User: A tyrosine sits among leucines and phenylalanines on one face of the addiction module toxin RelE, the target of this 63-residue minibinder.

Target: MRYRVFKTRGFAASARKARIDDAELVLAMGAVVRGQADNLGGGVWKKRLNENRHRSIVLARGGCYWIFQFLFAKSDQGNISQQELKAFRALAKAYENLSSRQIGQLLEMREFVEIAYEQAV

Starting binder: NDDDDDANLTPAQRAVKRKRLEALEAAAAETRYQYRQSKIPRIFREVDHMMLVIIRLMAKALQ

How do they meet?

Expert: All structures and binding effects here come from computation, not experiment. The binder's second helix lies along the target's Phe70, Phe88, Leu91 and that tyrosine, Tyr95. Its first helix reaches the target's polar Gln83 and Asn97.

User: Should I expect swapping the binder's Asp3 to His and Ile43 to Val to boost binding?

Expert: Yes, a boost is predicted, and both swaps enter the running best. In the binder's opening loop, His3 gives up aspartate's hydrogen bonds to target Ser100. On the second helix, the smaller Val43 still meets target Phe70, Glu84 and Phe88, while binder Met50 gains target Phe112. Valine may let the helix settle better, but neither swap is tested alone.

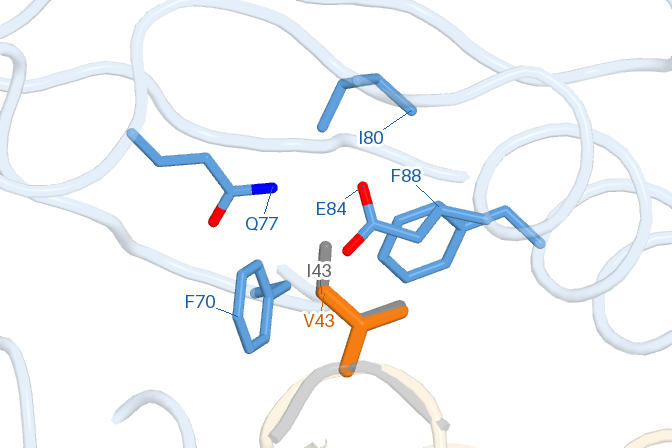
Binder Ile43 (gray) to Val (orange), with target residues including Phe70, Glu84 and Phe88 in blue. The close-ups each come from a single predicted structure, whose polar contacts are dashed; the description keeps to bonds found in a majority of the models.

User: Are Glu30 to Asp and Phe44 to Leu likely to hurt the interaction?

Expert: Yes, they are predicted to hurt it badly. On the second helix, Phe44 rests against target Gln83, Glu84 and Ala87, and leucine loses Ala87. Asp30 drops a faint contact with Gln83, and the first helix also loses its contacts with target Ala94 and Asn97. The ring may help seat both helices, though either swap could contribute.

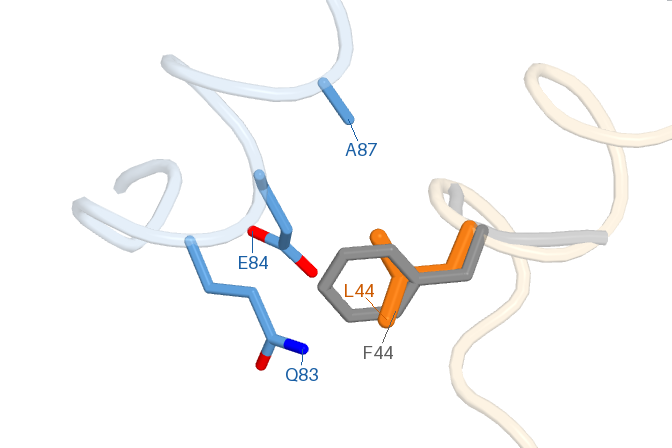
Binder Phe44 to Leu, beside target Gln83, Glu84 and Ala87.

User: Would you expect Val47 to Asp and His49 to Tyr to destabilise the complex?

Expert: Yes, the modelled complex is greatly destabilised, and the binder sits differently. Val47, midway along the second helix, nestles among target Ala87, Phe88 and Leu91, whereas aspartate only grazes target Gly10. Tyr49 loses histidine's hydrogen bond to target Glu111. Burying a charge in that greasy patch is probably costly, and the lost bond may add to it.

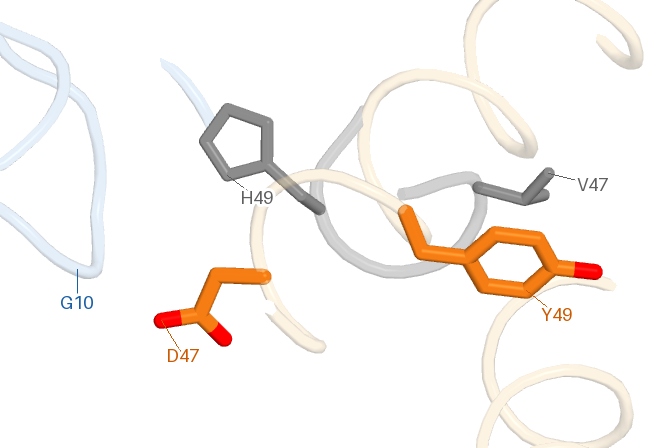
Binder Val47 to Asp and His49 to Tyr, with target Gly10 and the old binder overlaid on the new pose.

User: Are Phe44 to Tyr and Met50 to Ile expected to increase affinity?

Expert: No, little change is expected, so the running best stands. Tyr44 keeps a ring against target Gln83 and Glu84, losing Ala87 but hydrogen bonding to Glu84's backbone. Ile50 keeps target Leu91 without methionine's reach to Tyr95 and Phe112, and binder Leu57 loses its backbone bond to target Gln102. Gains and losses may cancel.

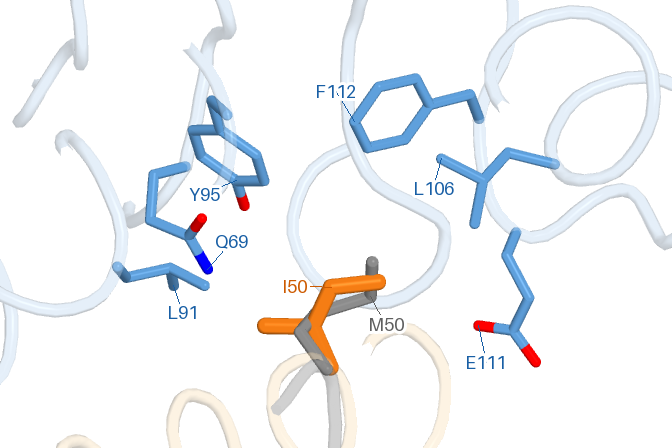
Binder Met50 to Ile, near target Leu91, Tyr95 and Phe112.

User: Should I expect a boost from Arg20 to Lys with Phe44 to Leu?

Expert: No, expect a decline. On the first helix, Lys20 touches target Asn97 as arginine does, but Leu44 only brushes target Gln83, Glu84 and Ala87. New contacts, including a hydrogen bond from binder Gln34 to Gln83, apparently cannot replace the broad ring.

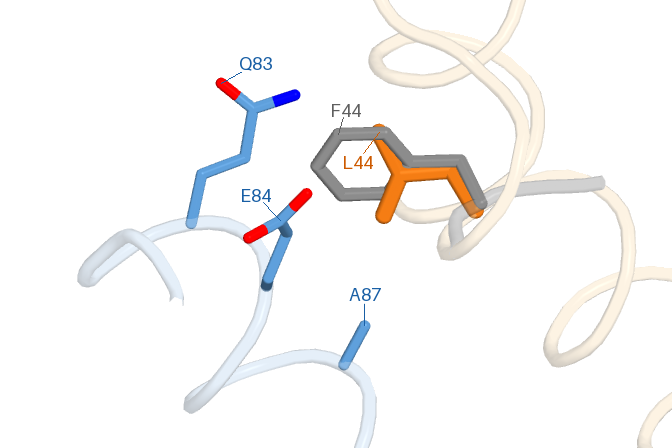
Binder Phe44 to Leu, with target Gln83, Glu84 and Ala87.

User: Could you tell me whether Asp2 to Leu and Phe44 to Thr are likely to hurt?

Expert: Yes, a large loss is predicted. Binder position 2, in the loop, has no lasting target contact either way. Thr44 loses the ring's contacts, and binder Gln34, Met50 and Val53 part from target Gln83, Phe112 and Met109 respectively. Threonine is small and a poor helix former, making it the likelier cause.

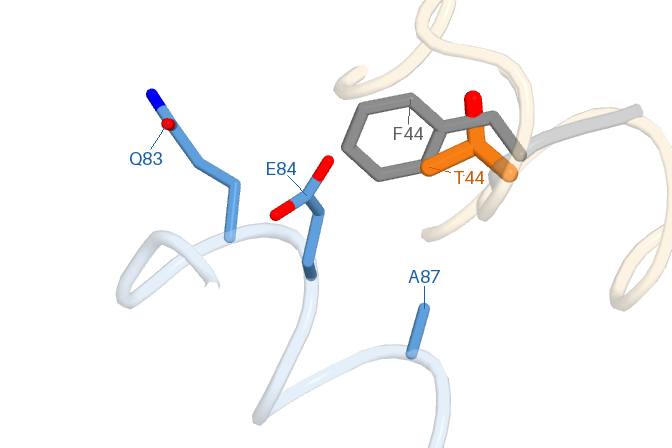
Binder Phe44 to Thr, near target Gln83, Glu84 and Ala87.

User: Would Gln34 to Ser and Met50 to Trp destabilise the complex?

Expert: Yes, lower stability is predicted. On the first helix, the short Ser34 no longer reaches target Gln83. Trp50 keeps methionine's partners and adds target Thr8, Leu106 and Glu111, but binder His49 loses its hydrogen bond to Glu111. The bulky ring may crowd that neighbour, though this round cannot separate the swaps.

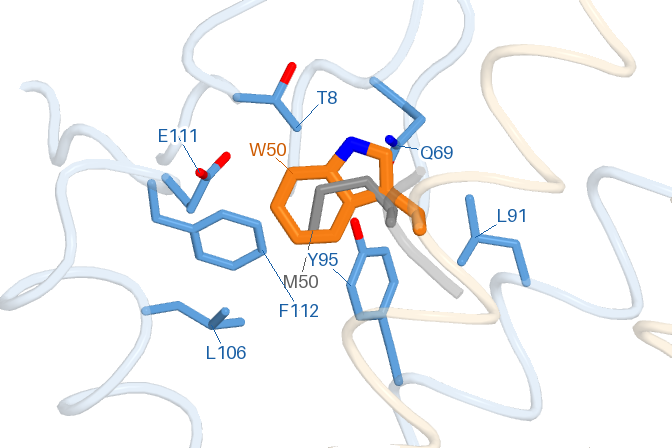
Binder Met50 to Trp, among target Thr8, Leu91, Tyr95, Leu106, Glu111 and Phe112.

User: Is Gln34 to Thr alone expected to increase affinity?

Expert: No, a decrease is expected. Threonine still touches target Gln83, and binder Glu30 even gains a salt bridge to target Lys86, so the contacts don't explain the result. Glutamine's length and greater liking for helices may matter, which would also fit the serine round.

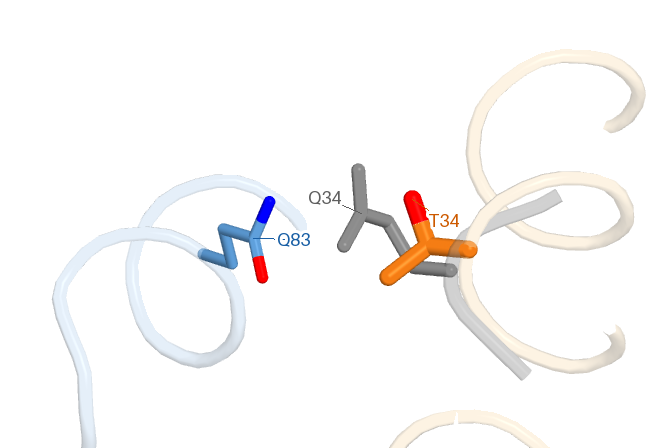
Binder Gln34 to Thr, beside target Gln83.

User: Should I expect Phe44 to Arg and Met58 to Gln to boost binding?

Expert: No, expect a steep decline. Late in the second helix, Met58 only skims target Leu98 and Gln102, while glutamine hydrogen bonds to Gln102 and the backbone of target Asn97. However, Arg44 finds no stable partner, and binder Gln34 and Val53 lose target Gln83 and Met109. Trading the ring for a flexible, charged chain probably outweighs the new bonds.

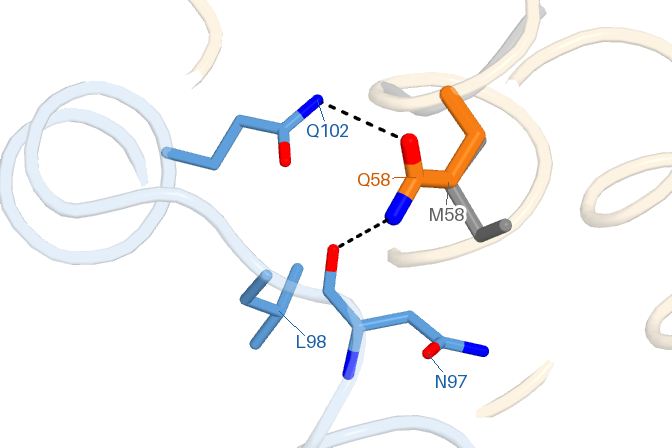
Binder Met58 to Gln, near target Asn97, Leu98 and Gln102.

User: Are Arg20 to Thr and Phe44 to Asn likely to hurt the interaction?

Expert: Yes, it is predicted to weaken. Thr20 stays against target Asn97, but Asn44 loses hold of target Gln83, Glu84 and Ala87, and binder Met51 leaves target Ala90. A small polar amide seems unable to cover the surface that phenylalanine does.

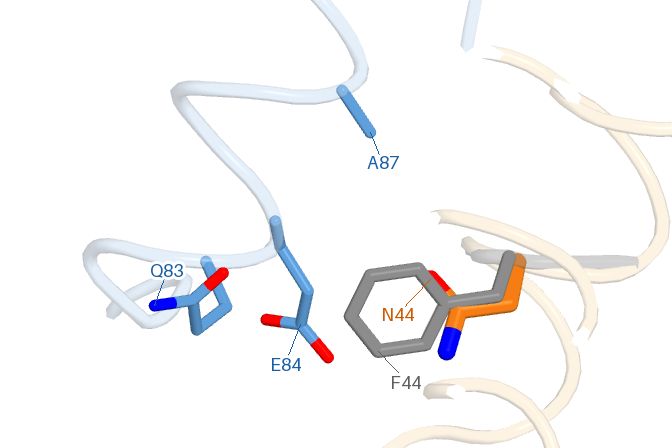
Binder Phe44 to Asn, with target Gln83, Glu84 and Ala87.

User: Would you expect Met51 to Glu and Leu57 to Ala to destabilise the complex?

Expert: Yes, the computed complex is less stable. Met51 lies against target Ala90 and Leu91, a nonpolar surface that glutamate fails to engage. Ala57 keeps target Leu106 but loses Gln105 and the backbone bond to Gln102. First-helix contacts go too. Both swaps remove hydrophobic bulk from the second helix, so either could be responsible.

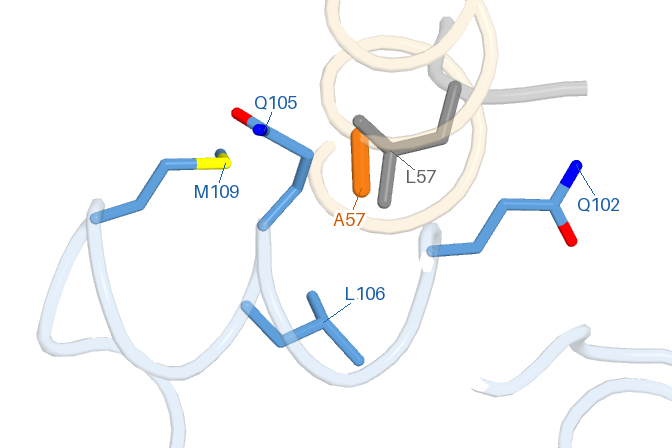
Binder Leu57 to Ala, near target Gln102, Gln105, Leu106 and Met109.

User: Is Asp2 to Ser expected to raise affinity?

Expert: No real change is expected, and the swap is not kept. Neither residue engages the target from this loop. Binder Leu57 loses its backbone bond to target Gln102, which suggests that bond matters little.

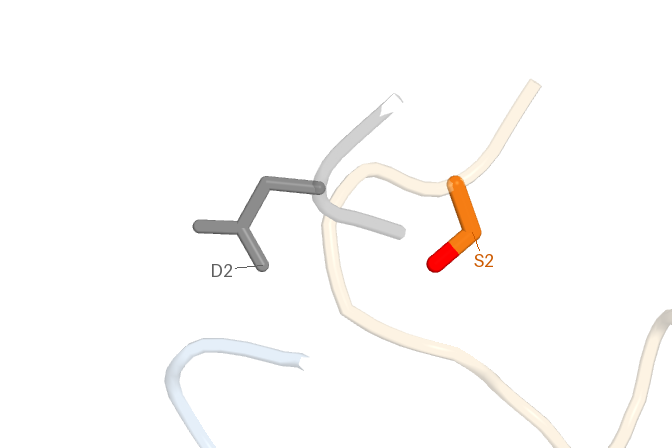
Binder Asp2 to Ser, with the old binder overlaid on the new pose and no target residue close enough to draw.

User: Should I expect Arg20 to Gln to boost binding?

Expert: Yes, a boost is predicted, and Gln20 joins the running best. Arginine simply leans on target Asn97, as lysine and threonine do in their rounds. Glutamine keeps that contact and adds a hydrogen bond. Amides can both donate and accept such bonds, which plausibly makes these two good partners.

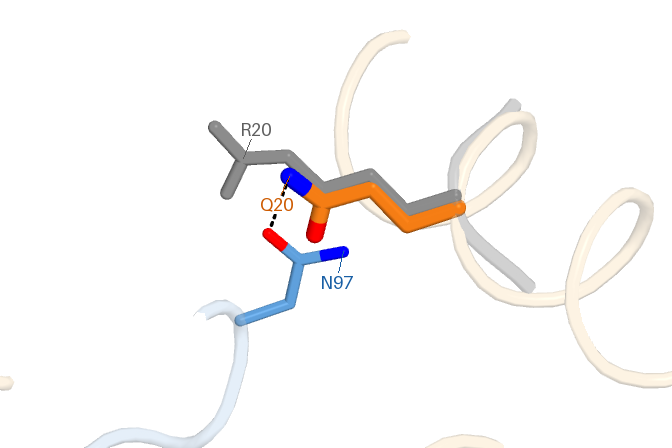
Binder Arg20 to Gln, beside target Asn97.

User: Is Glu46 to Gln likely to hurt the interaction?

Expert: No, the predicted interaction stays about the same, and Glu46 remains. Both side chains rest against target Phe70 from the second helix, so shape probably matters more than charge here. Binder Arg42 loses a hydrogen bond to target Ser14 at no evident cost.

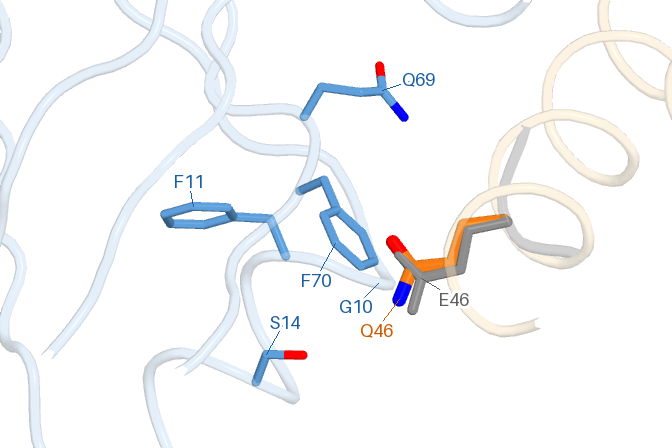
Binder Glu46 to Gln, near target Ser14, Gln69 and Phe70.

User: Would Asn1 to Ser and Asp48 to Leu destabilise the complex?

Expert: No, it is predicted to be stabilised, and both swaps enter the running best. Neither position holds the target before or after, so the contacts explain little, although binder Met50 gains target Glu111. Leucine favors helices more than aspartate and may steady the second helix, but its effect is not isolated.

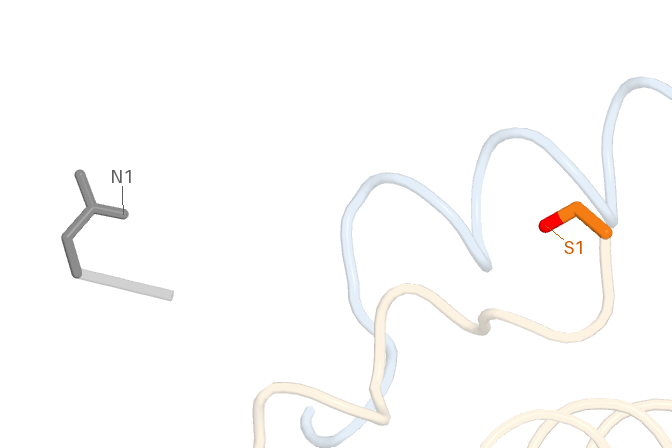
Binder Asn1 to Ser, with the old binder overlaid on the new pose and no target residue close enough to draw.

User: Are Glu30 to Ile and Leu57 to Val expected to increase affinity?

Expert: No, about the same affinity is expected, and neither is kept. Ile30 loses a glancing contact with target Gln83. Val57 meets target Gln102 instead of Gln105 and Leu106, while binder Met58 settles against target Leu98, perhaps compensating.

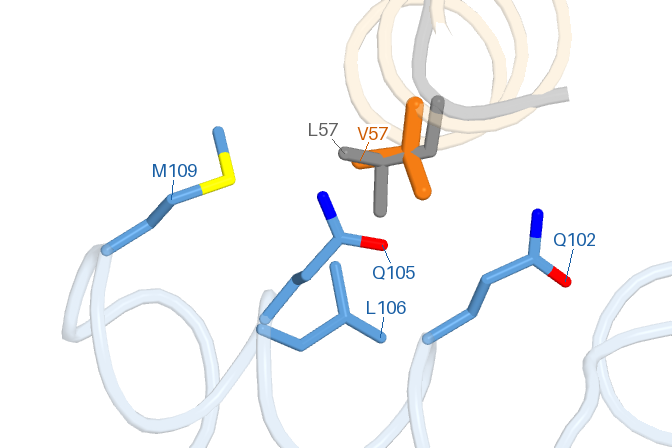
Binder Leu57 to Val, near target Gln102, Gln105, Leu106 and Met109.

User: Which design is best overall?

Expert: The one combining Asn1 to Ser, Asp3 to His, Arg20 to Gln, Ile43 to Val and Asp48 to Leu. It is predicted to bind far better than the start, with a confidently modelled interface.

Final binder: SDHDDDANLTPAQRAVKRKQLEALEAAAAETRYQYRQSKIPRVFREVLHMMLVIIRLMAKALQ

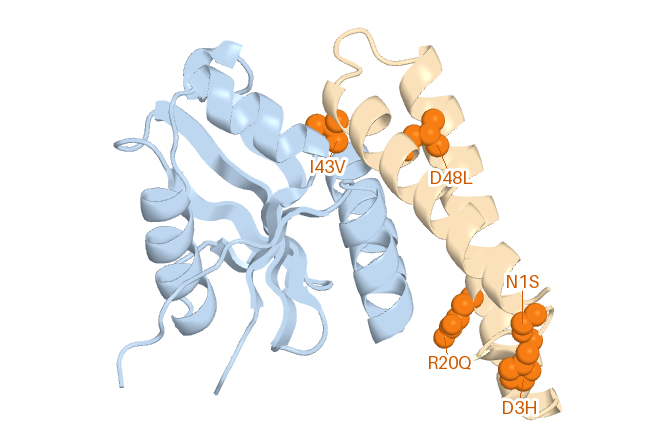
The final complex, with the target pale blue, the binder pale orange and side chains that differ from the start as orange spheres.

User: What does this target want from a binder?

Expert: The predictions favor a helix with a hydrophobic face: binder Val43 and Val47 against target Phe88, Met50 and Met51 against Leu91, Ile54 against Tyr95, and Leu57 against Leu106. At binder position 44 they favor an aromatic ring beside target Gln83 and Glu84. Every round without one fares worse, though each includes another swap.

Around that core, they favor binder Gln20 at target Asn97 and binder Gln34 at target Gln83, both supported by single swaps, and probably binder His49 bonding to target Glu111. Binder position 46 accepts glutamate or glutamine. With the caution that paired swaps require, the predictions argue against acidic residues at binder positions 47 and 51, tryptophan at 50, and nonaromatic side chains at 44.